Designing a minibinder against a phage tail assembly chaperone

The target is TAC, a chaperone that helps a bacteriophage assemble its tail. The site is a largely hydrophobic surface formed by several helices and their neighboring loops, with charged residues around its rim.

Target sequence: MADVTGALHHDFGGKTYTLRLTLGGISKLQGKYGNDLGGLLDGGIEGVPPFGMMIDIIAAALEKGERISADDAADLADDMLTADRSIMEKVMKAAFPDQVGNAQAPKAKT

The binder has 68 residues and meets the site with two helices.

Starting design: SEVARELRDHRAYSRTMARVFDEKLEANAGGSERARLARRALRVLQPIFARGMAEGERYLERRLRAEQ

Predicted structure:
Amino acid sequence: MADVTGALHHDFGGKTYTLRLTLGGISKLQGKYGNDLGGLLDGGIEGVPPFGMMIDIIAAALEKGERISADDAADLADDMLTADRSIMEKVMKAAFPDQVGNAQAPKAKT
Amino acid sequence: SEVARELRDHRAYSRTMARVFDEKLEANAGGSERARLARRALRVLQPIFARGMAEGERYLERRLRAEQ
């Protein structure tokens, strides 16, 4: 199962964090948004920033990778995403590695 | 304007991430159990992300309209 749920090791604030997007973390996201969106689709414009759902994805990966509380994971995810928006792309690449796409390495070396 | 630039950047990011999802679905198009699980995970994540991007876009469009 490691090749479907690979971990990203991400340096932030002088510490290396493990971000692991797992099927269990994804299942929690589906339960959260399936409930809430059904009740507040048109009425809830204010209060949710445009990146709130991305923060929740990164937080789910931190919860599994670092074994920390949901609140601590959300705070840390907010900081990480604010500092480096490409972290979402990196987490996706770690969780779903490409076996075909790496044949084209950058050729800047001798 | 600042809002117009933010809207353009938001759309470009949204398009980039949509491509990432499509690429990962394509890379996992095979019939193996692992590929099936990966596609199922991606199909759960994709609409959550897309809805967040659409909500952000609507917000910025409203802000742009209010500037005029």

All structures here are computed, and each substitution's effect is inferred from the modelled complex rather than measured. Every variant is made from, and compared with, the best design so far, called the incumbent.

At the outset, the binder's first helix runs along target Met54, Met88, Glu89 and Met92 and reaches Phe96 and Asp98. Its second helix also rests on target Phe96, then crosses Ile26, Gln30, Tyr33 and Ile57.

Variant 1. Is K24E, in the first helix, predicted to out-bind the incumbent? Prediction: No, it falls short. Binder Lys24 packs against target Lys93 and Phe96, hydrogen-bonds to the Phe96 backbone and forms a salt bridge with Asp98. With glutamate, the model cannot place the binder reliably, so the new contacts are unknown. A negative charge facing Asp98 is a plausible cause.

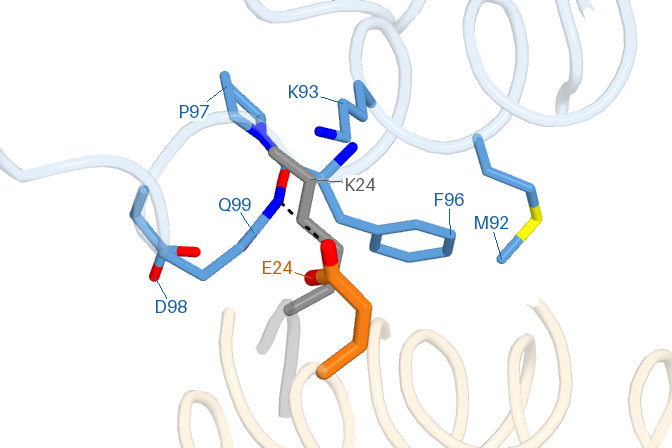
K24E near target Lys93, Phe96 and Asp98, with the old side chain gray, the new one orange and target residues blue. These views use one predicted model apiece and draw its polar contacts as dashes; the text follows the consensus of the predictions, so the two can differ.

Variant 2. How does predicted affinity change with L37A, in the second helix? Prediction: It holds about steady. Binder Leu37 only grazes target Met1 and Leu23, and alanine only grazes Ala2 and Val4. The leucine apparently contributes little at this edge, and the starting design remains the incumbent.

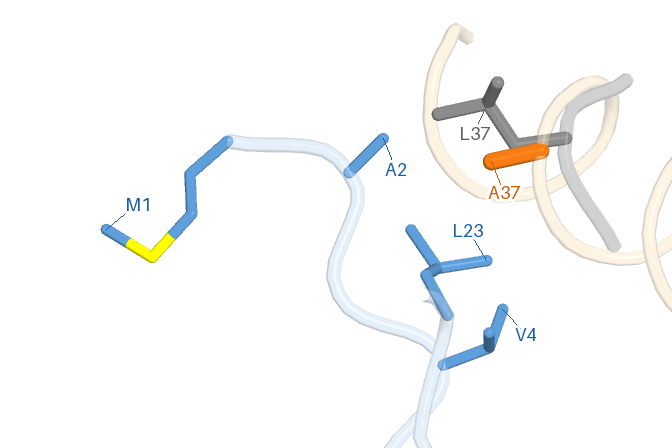
L37A with target Met1, Ala2, Val4 and Leu23.

Variant 3. True or false: with K24R, the binder is predicted to bind less well than the incumbent? Prediction: False; it binds far better. Arginine keeps the lysine's packing on target Lys93 and Phe96, its hydrogen bond to the Phe96 backbone and its salt bridge with Asp98. Unchanged partners do not explain so large a gain, though the broad guanidinium group may reach backbone and carboxylate together with better geometry. K24R is carried forward.

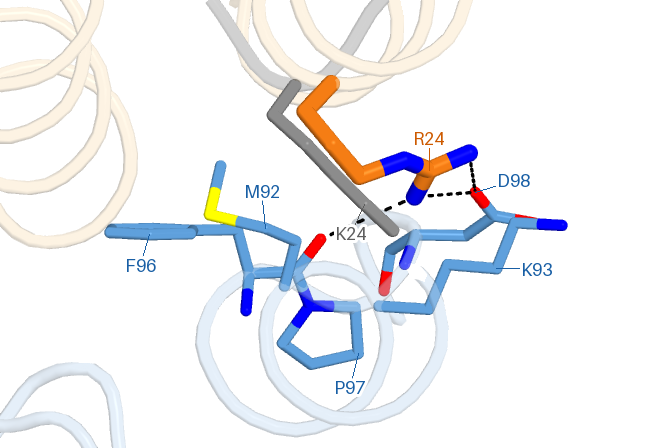
K24R with target Lys93, Phe96 and Asp98.

Variant 4. Can E55D, late in the second helix, beat the incumbent's predicted affinity? Prediction: No, it roughly ties. Binder Glu55 brushes target Pro50 and Met53, and the shorter aspartate brushes only Pro50. Neither acid seems to engage the target enough for its length to matter, so Glu55 stays.

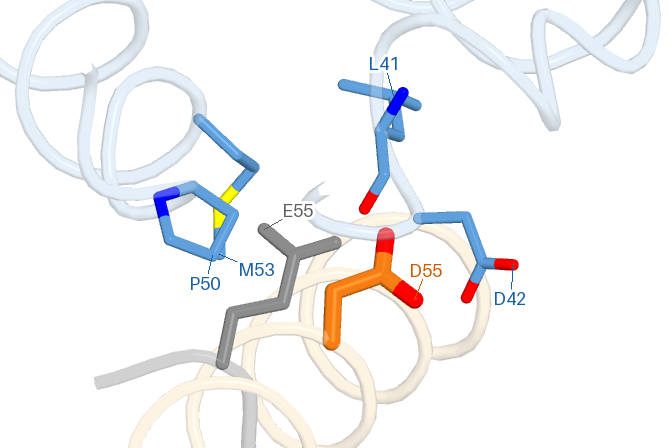
E55D with target Pro50 and Met53.

Variant 5. What happens to predicted affinity with Y13F+A38S, one substitution in each helix? Prediction: It rises. In the incumbent, binder Tyr13 lies against target Arg85 and hydrogen-bonds to its backbone. Phenylalanine gives up that bond but packs on Met54 and Met88 as well as Arg85, a setting that plausibly suits a nonpolar ring. Binder Ser38 rests on target Phe96 just as the alanine does.

Elsewhere, binder Leu37, Phe49 and Glu55 gain contact with target Leu23, Ile57 and Leu40, respectively, while binder Ile48 leaves target Leu29. Neither substitution is tested alone, so the credit belongs to the pair, and both are carried forward.

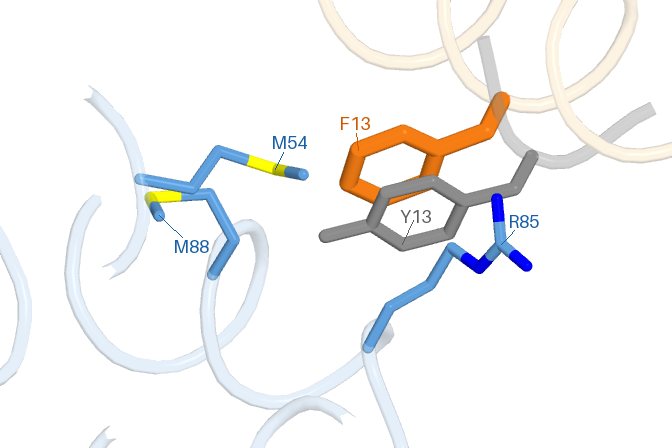
Y13F with target Met54, Arg85 and Met88.

Variant 6. True or false: R24I+R51W lowers predicted affinity below the incumbent's? Prediction: False; it binds about as well. Binder Ile24 packs on target Met92 and Phe96 but cannot make the arginine's hydrogen bond or salt bridge. In the second helix, binder Arg51 lies on target Leu37 and Leu40, whereas tryptophan spreads over Leu40, Leu41, Val48 and Met53. New hydrophobic packing may offset the lost polar bonds, but the two effects cannot be separated. The incumbent stands.

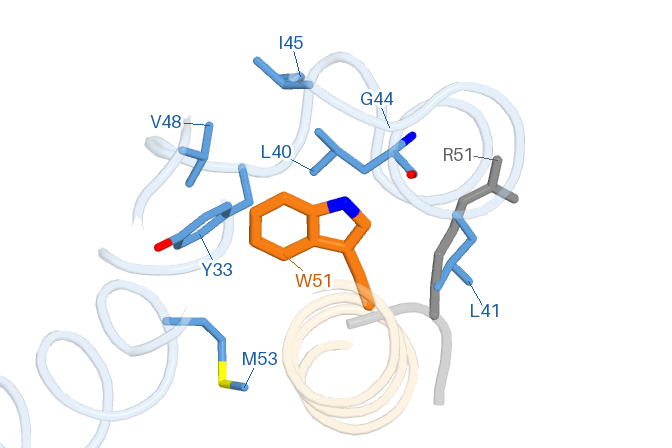
R51W with target Leu40, Leu41, Val48 and Met53.

Variant 7. Is V20F, in the first helix, expected to out-bind the incumbent? Prediction: No, it binds less well. Binder Val20 sits against target Glu89, while phenylalanine reaches to Met92, Lys93 and Phe96. Binder Met17 shifts from target Met88 to Met92, binder Arg24 trades target Lys93 for packing on Pro97 and Asp98, and binder Leu45 loses target Ile57. The ring appears to win its contacts by displacing well-seated neighbors.

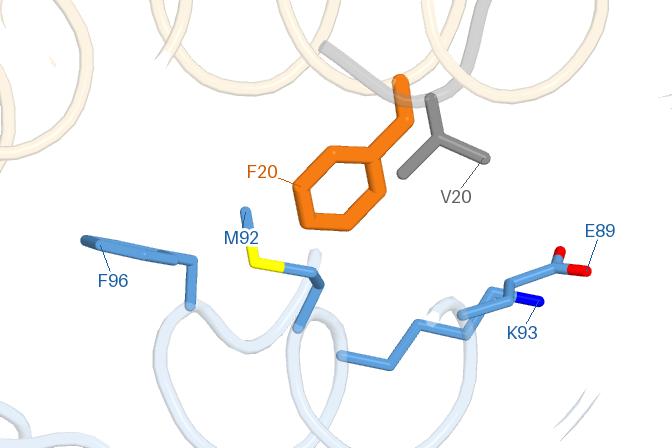
V20F with target Glu89, Met92, Lys93 and Phe96.

Variant 8. How does predicted affinity respond to D9A+R24G, both in the first helix? Prediction: It falls sharply. Binder Asp9 has only a glancing contact with target Arg85, and alanine makes no lasting one. Gly24 gives up all of the arginine's packing and polar bonds, and binder His10 also loses target Phe51. Glycine offers no substitute packing and tends to destabilize helices, so it is the likelier cause, although the pair leaves this unproven.

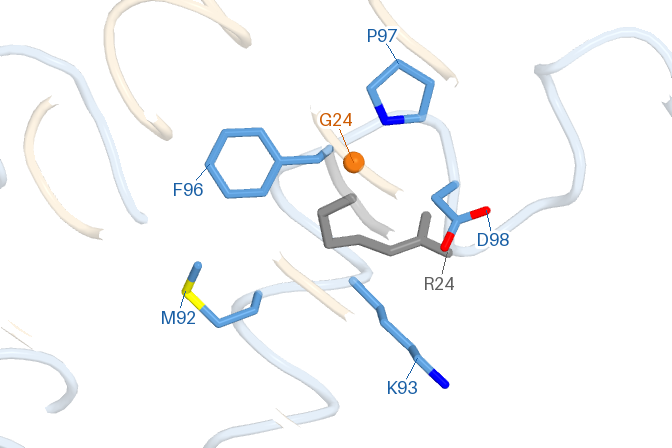
R24G with target Lys93, Phe96 and Asp98.

Variant 9. True or false: L42Y, in the second helix, weakens predicted binding? Prediction: True, and by a wide margin. Binder Leu42 packs on target Phe96. Tyrosine keeps that contact and adds a hydrogen bond to the backbone of target Met92, but binder Arg24 no longer packs on Phe96. The larger ring probably crowds the residues around Phe96, at a cost the new bond does not repay.

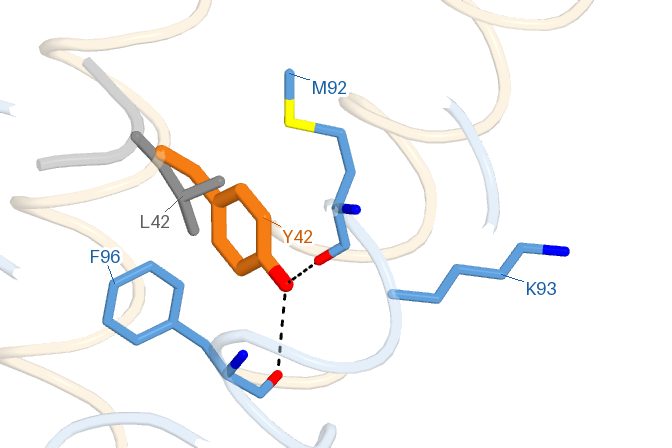
L42Y with target Met92, Lys93 and Phe96.

Variant 10. Can S32Y, in the loop between the helices, surpass the incumbent in predicted affinity? Prediction: No, it falls far short. Binder Ser32 has no stable contact with the target, and tyrosine merely skims target Gln99. Binder Arg24 now lies close to the like charge of target Lys93, while binder Phe49 and Glu55 lose target Ile57 and Leu40. The local contacts explain little; the serine may help set the turn that positions both helices.

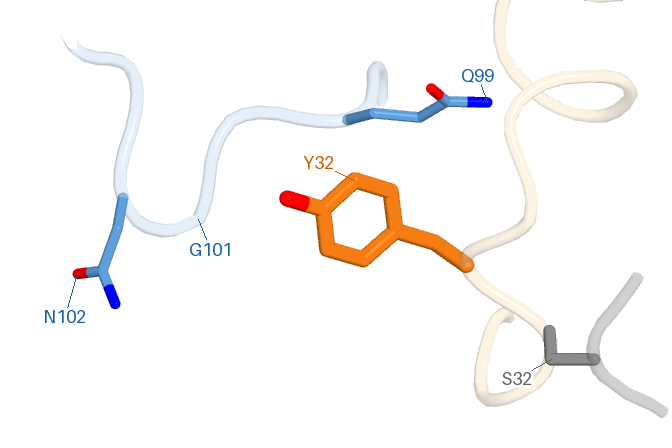
S32Y with target Gln99, Gly101 and Asn102, the old binder laid onto the new pose.

Variant 11. What does L42Y+I48F, both in the second helix, do to predicted affinity? Prediction: It drops steeply. In the incumbent, binder Leu42 rests on target Phe96 and binder Ile48 on target Tyr33. With both aromatics present, no trustworthy binding arrangement emerges. L42Y alone already causes a large predicted loss, so this variant says little about Phe48 itself.

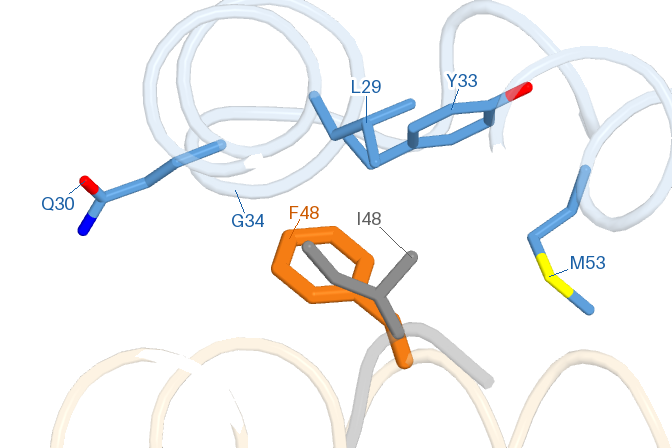
I48F with target Leu29, Gln30, Tyr33 and Met53, the variant laid onto the earlier design's pose.

Variant 12. True or false: with A35P, early in the second helix, the binder is expected to bind less well than the incumbent? Prediction: True, much less well. Binder Ala35 lightly touches target Gln99, and proline keeps no persistent contact. The binder shifts on the target, and its Phe49 and Glu55 lose target Met53 and Leu40. Proline lacks the backbone hydrogen used in helical bonding, so it probably distorts the helix and misaligns distant contacts.

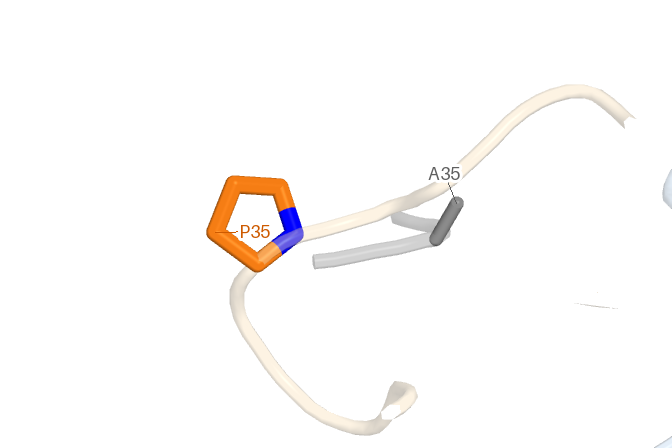
A35P with the old binder laid onto the new pose and no target residue close enough to be drawn.

Variant 13. Is E55R predicted to out-bind the incumbent? Prediction: Yes, it is. Binder Glu55 by now packs on target Leu40. Arginine instead lies along target Val48 and Pro50 and hydrogen-bonds to the Val48 backbone, while binder Leu37 loses target Leu23. Its long chain can likely cover this loop while donating to a backbone carbonyl, which neither glutamate nor aspartate can normally do. E55R is carried forward.

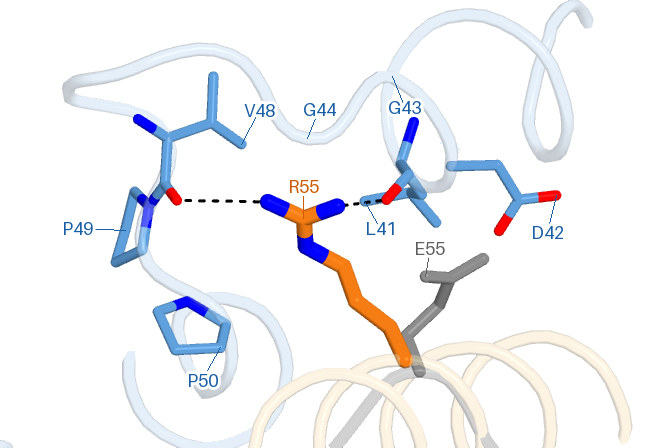
E55R with target Val48, Pro49 and Pro50.

Variant 14. Which way does predicted affinity move with A27K+A41L, one in each helix? Prediction: It stays about level. Binder Lys27 packs on target Asp98 as the alanine does, without forming a salt bridge. Binder Leu41 keeps the alanine's contact with target Phe96 and extends to Leu23 and Ile26. There seems to be room for the larger pair, but the added contact brings no net benefit, and both alanines stay.

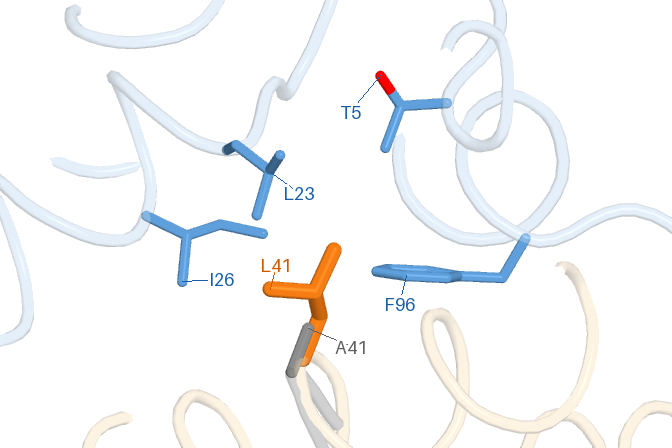
A41L with target Leu23, Ile26 and Phe96.

Variant 15. True or false: I48L+G56H, both in the second helix, leaves predicted binding weaker than the incumbent's? Prediction: True, far weaker. Binder Ile48 packs on target Gln30, Tyr33 and Met53. Leucine keeps the latter two but exchanges Gln30 for target Leu37, and binder Val44 loses target Ile26. Binder His56 presses on target Pro50 and Phe51, which glycine scarcely reaches. Either the altered branching at 48 or the bulk at 56 could unseat the helix.

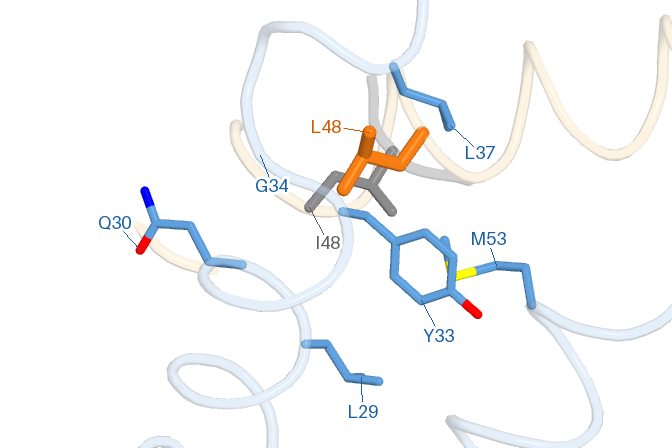
I48L with target Gln30, Tyr33, Leu37 and Met53.

Variant 16. Can I48A outdo the incumbent in predicted affinity? Prediction: No, it falls far behind. Alanine loses the isoleucine's contacts with target Gln30, Tyr33 and Met53 and packs only on target Leu37. Binder Val44 again loses target Ile26, and binder Leu45 moves from target Ile57 to Ile26. This lone substitution suggests that Ile48 both fills its patch and holds its neighbors in place.

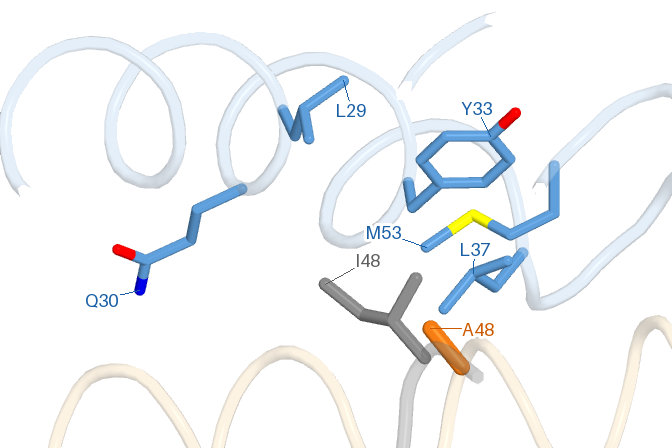
I48A with target Gln30, Tyr33, Leu37 and Met53.

The best design overall is variant 13, which carries Y13F+K24R+A38S+E55R. It is predicted to bind far better than the starting design, and its interface is modelled with confidence.

Final design: SEVARELRDHRAFSRTMARVFDERLEANAGGSERARLSRRALRVLQPIFARGMARGERYLERRLRAEQ

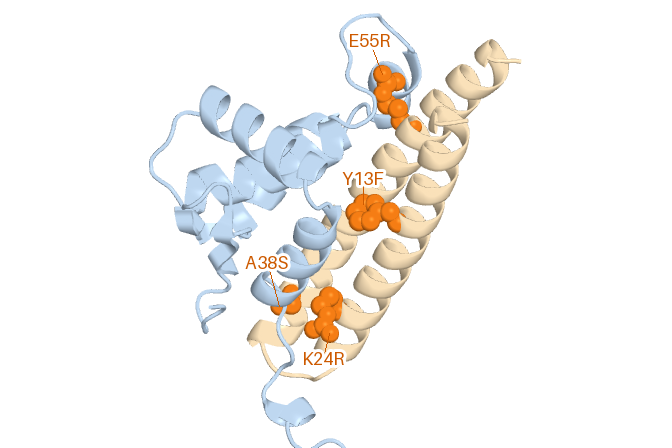
The final complex, with the target pale blue, the binder pale orange and the side chains that differ from the start as orange spheres.

For this target, the predictions favor a hydrophobic center flanked by arginines that bond to the target's backbone. Binder Arg24 engages target Phe96 and Asp98, and binder Arg55 holds the target loop at Val48 and Pro50. Isoleucine at 24 is tolerated alongside Trp51, the only setting in which it is tried.

Between these anchors, the predictions favor binder Ile48 against target Gln30, Tyr33 and Met53, binder Leu42 against target Phe96, and a compact binder Val20 beside target Glu89. Binder Phe13, on target Met54, Arg85 and Met88, is favored together with Ser38. Binder Met17, Phe21, Val44, Leu45 and Phe49 supply further nonpolar packing, though none is varied here.

The predictions disfavor an acid at binder position 24, and probably glycine too, along with phenylalanine at 20, tyrosine at 42, alanine at 48 and Leu48 paired with His56. Tyrosine at loop position 32 and proline at 35 are also costly, although both sites have little contact with the target. Added bulk is worth keeping only when predicted affinity rises with it, since new contacts here often come at the expense of existing ones.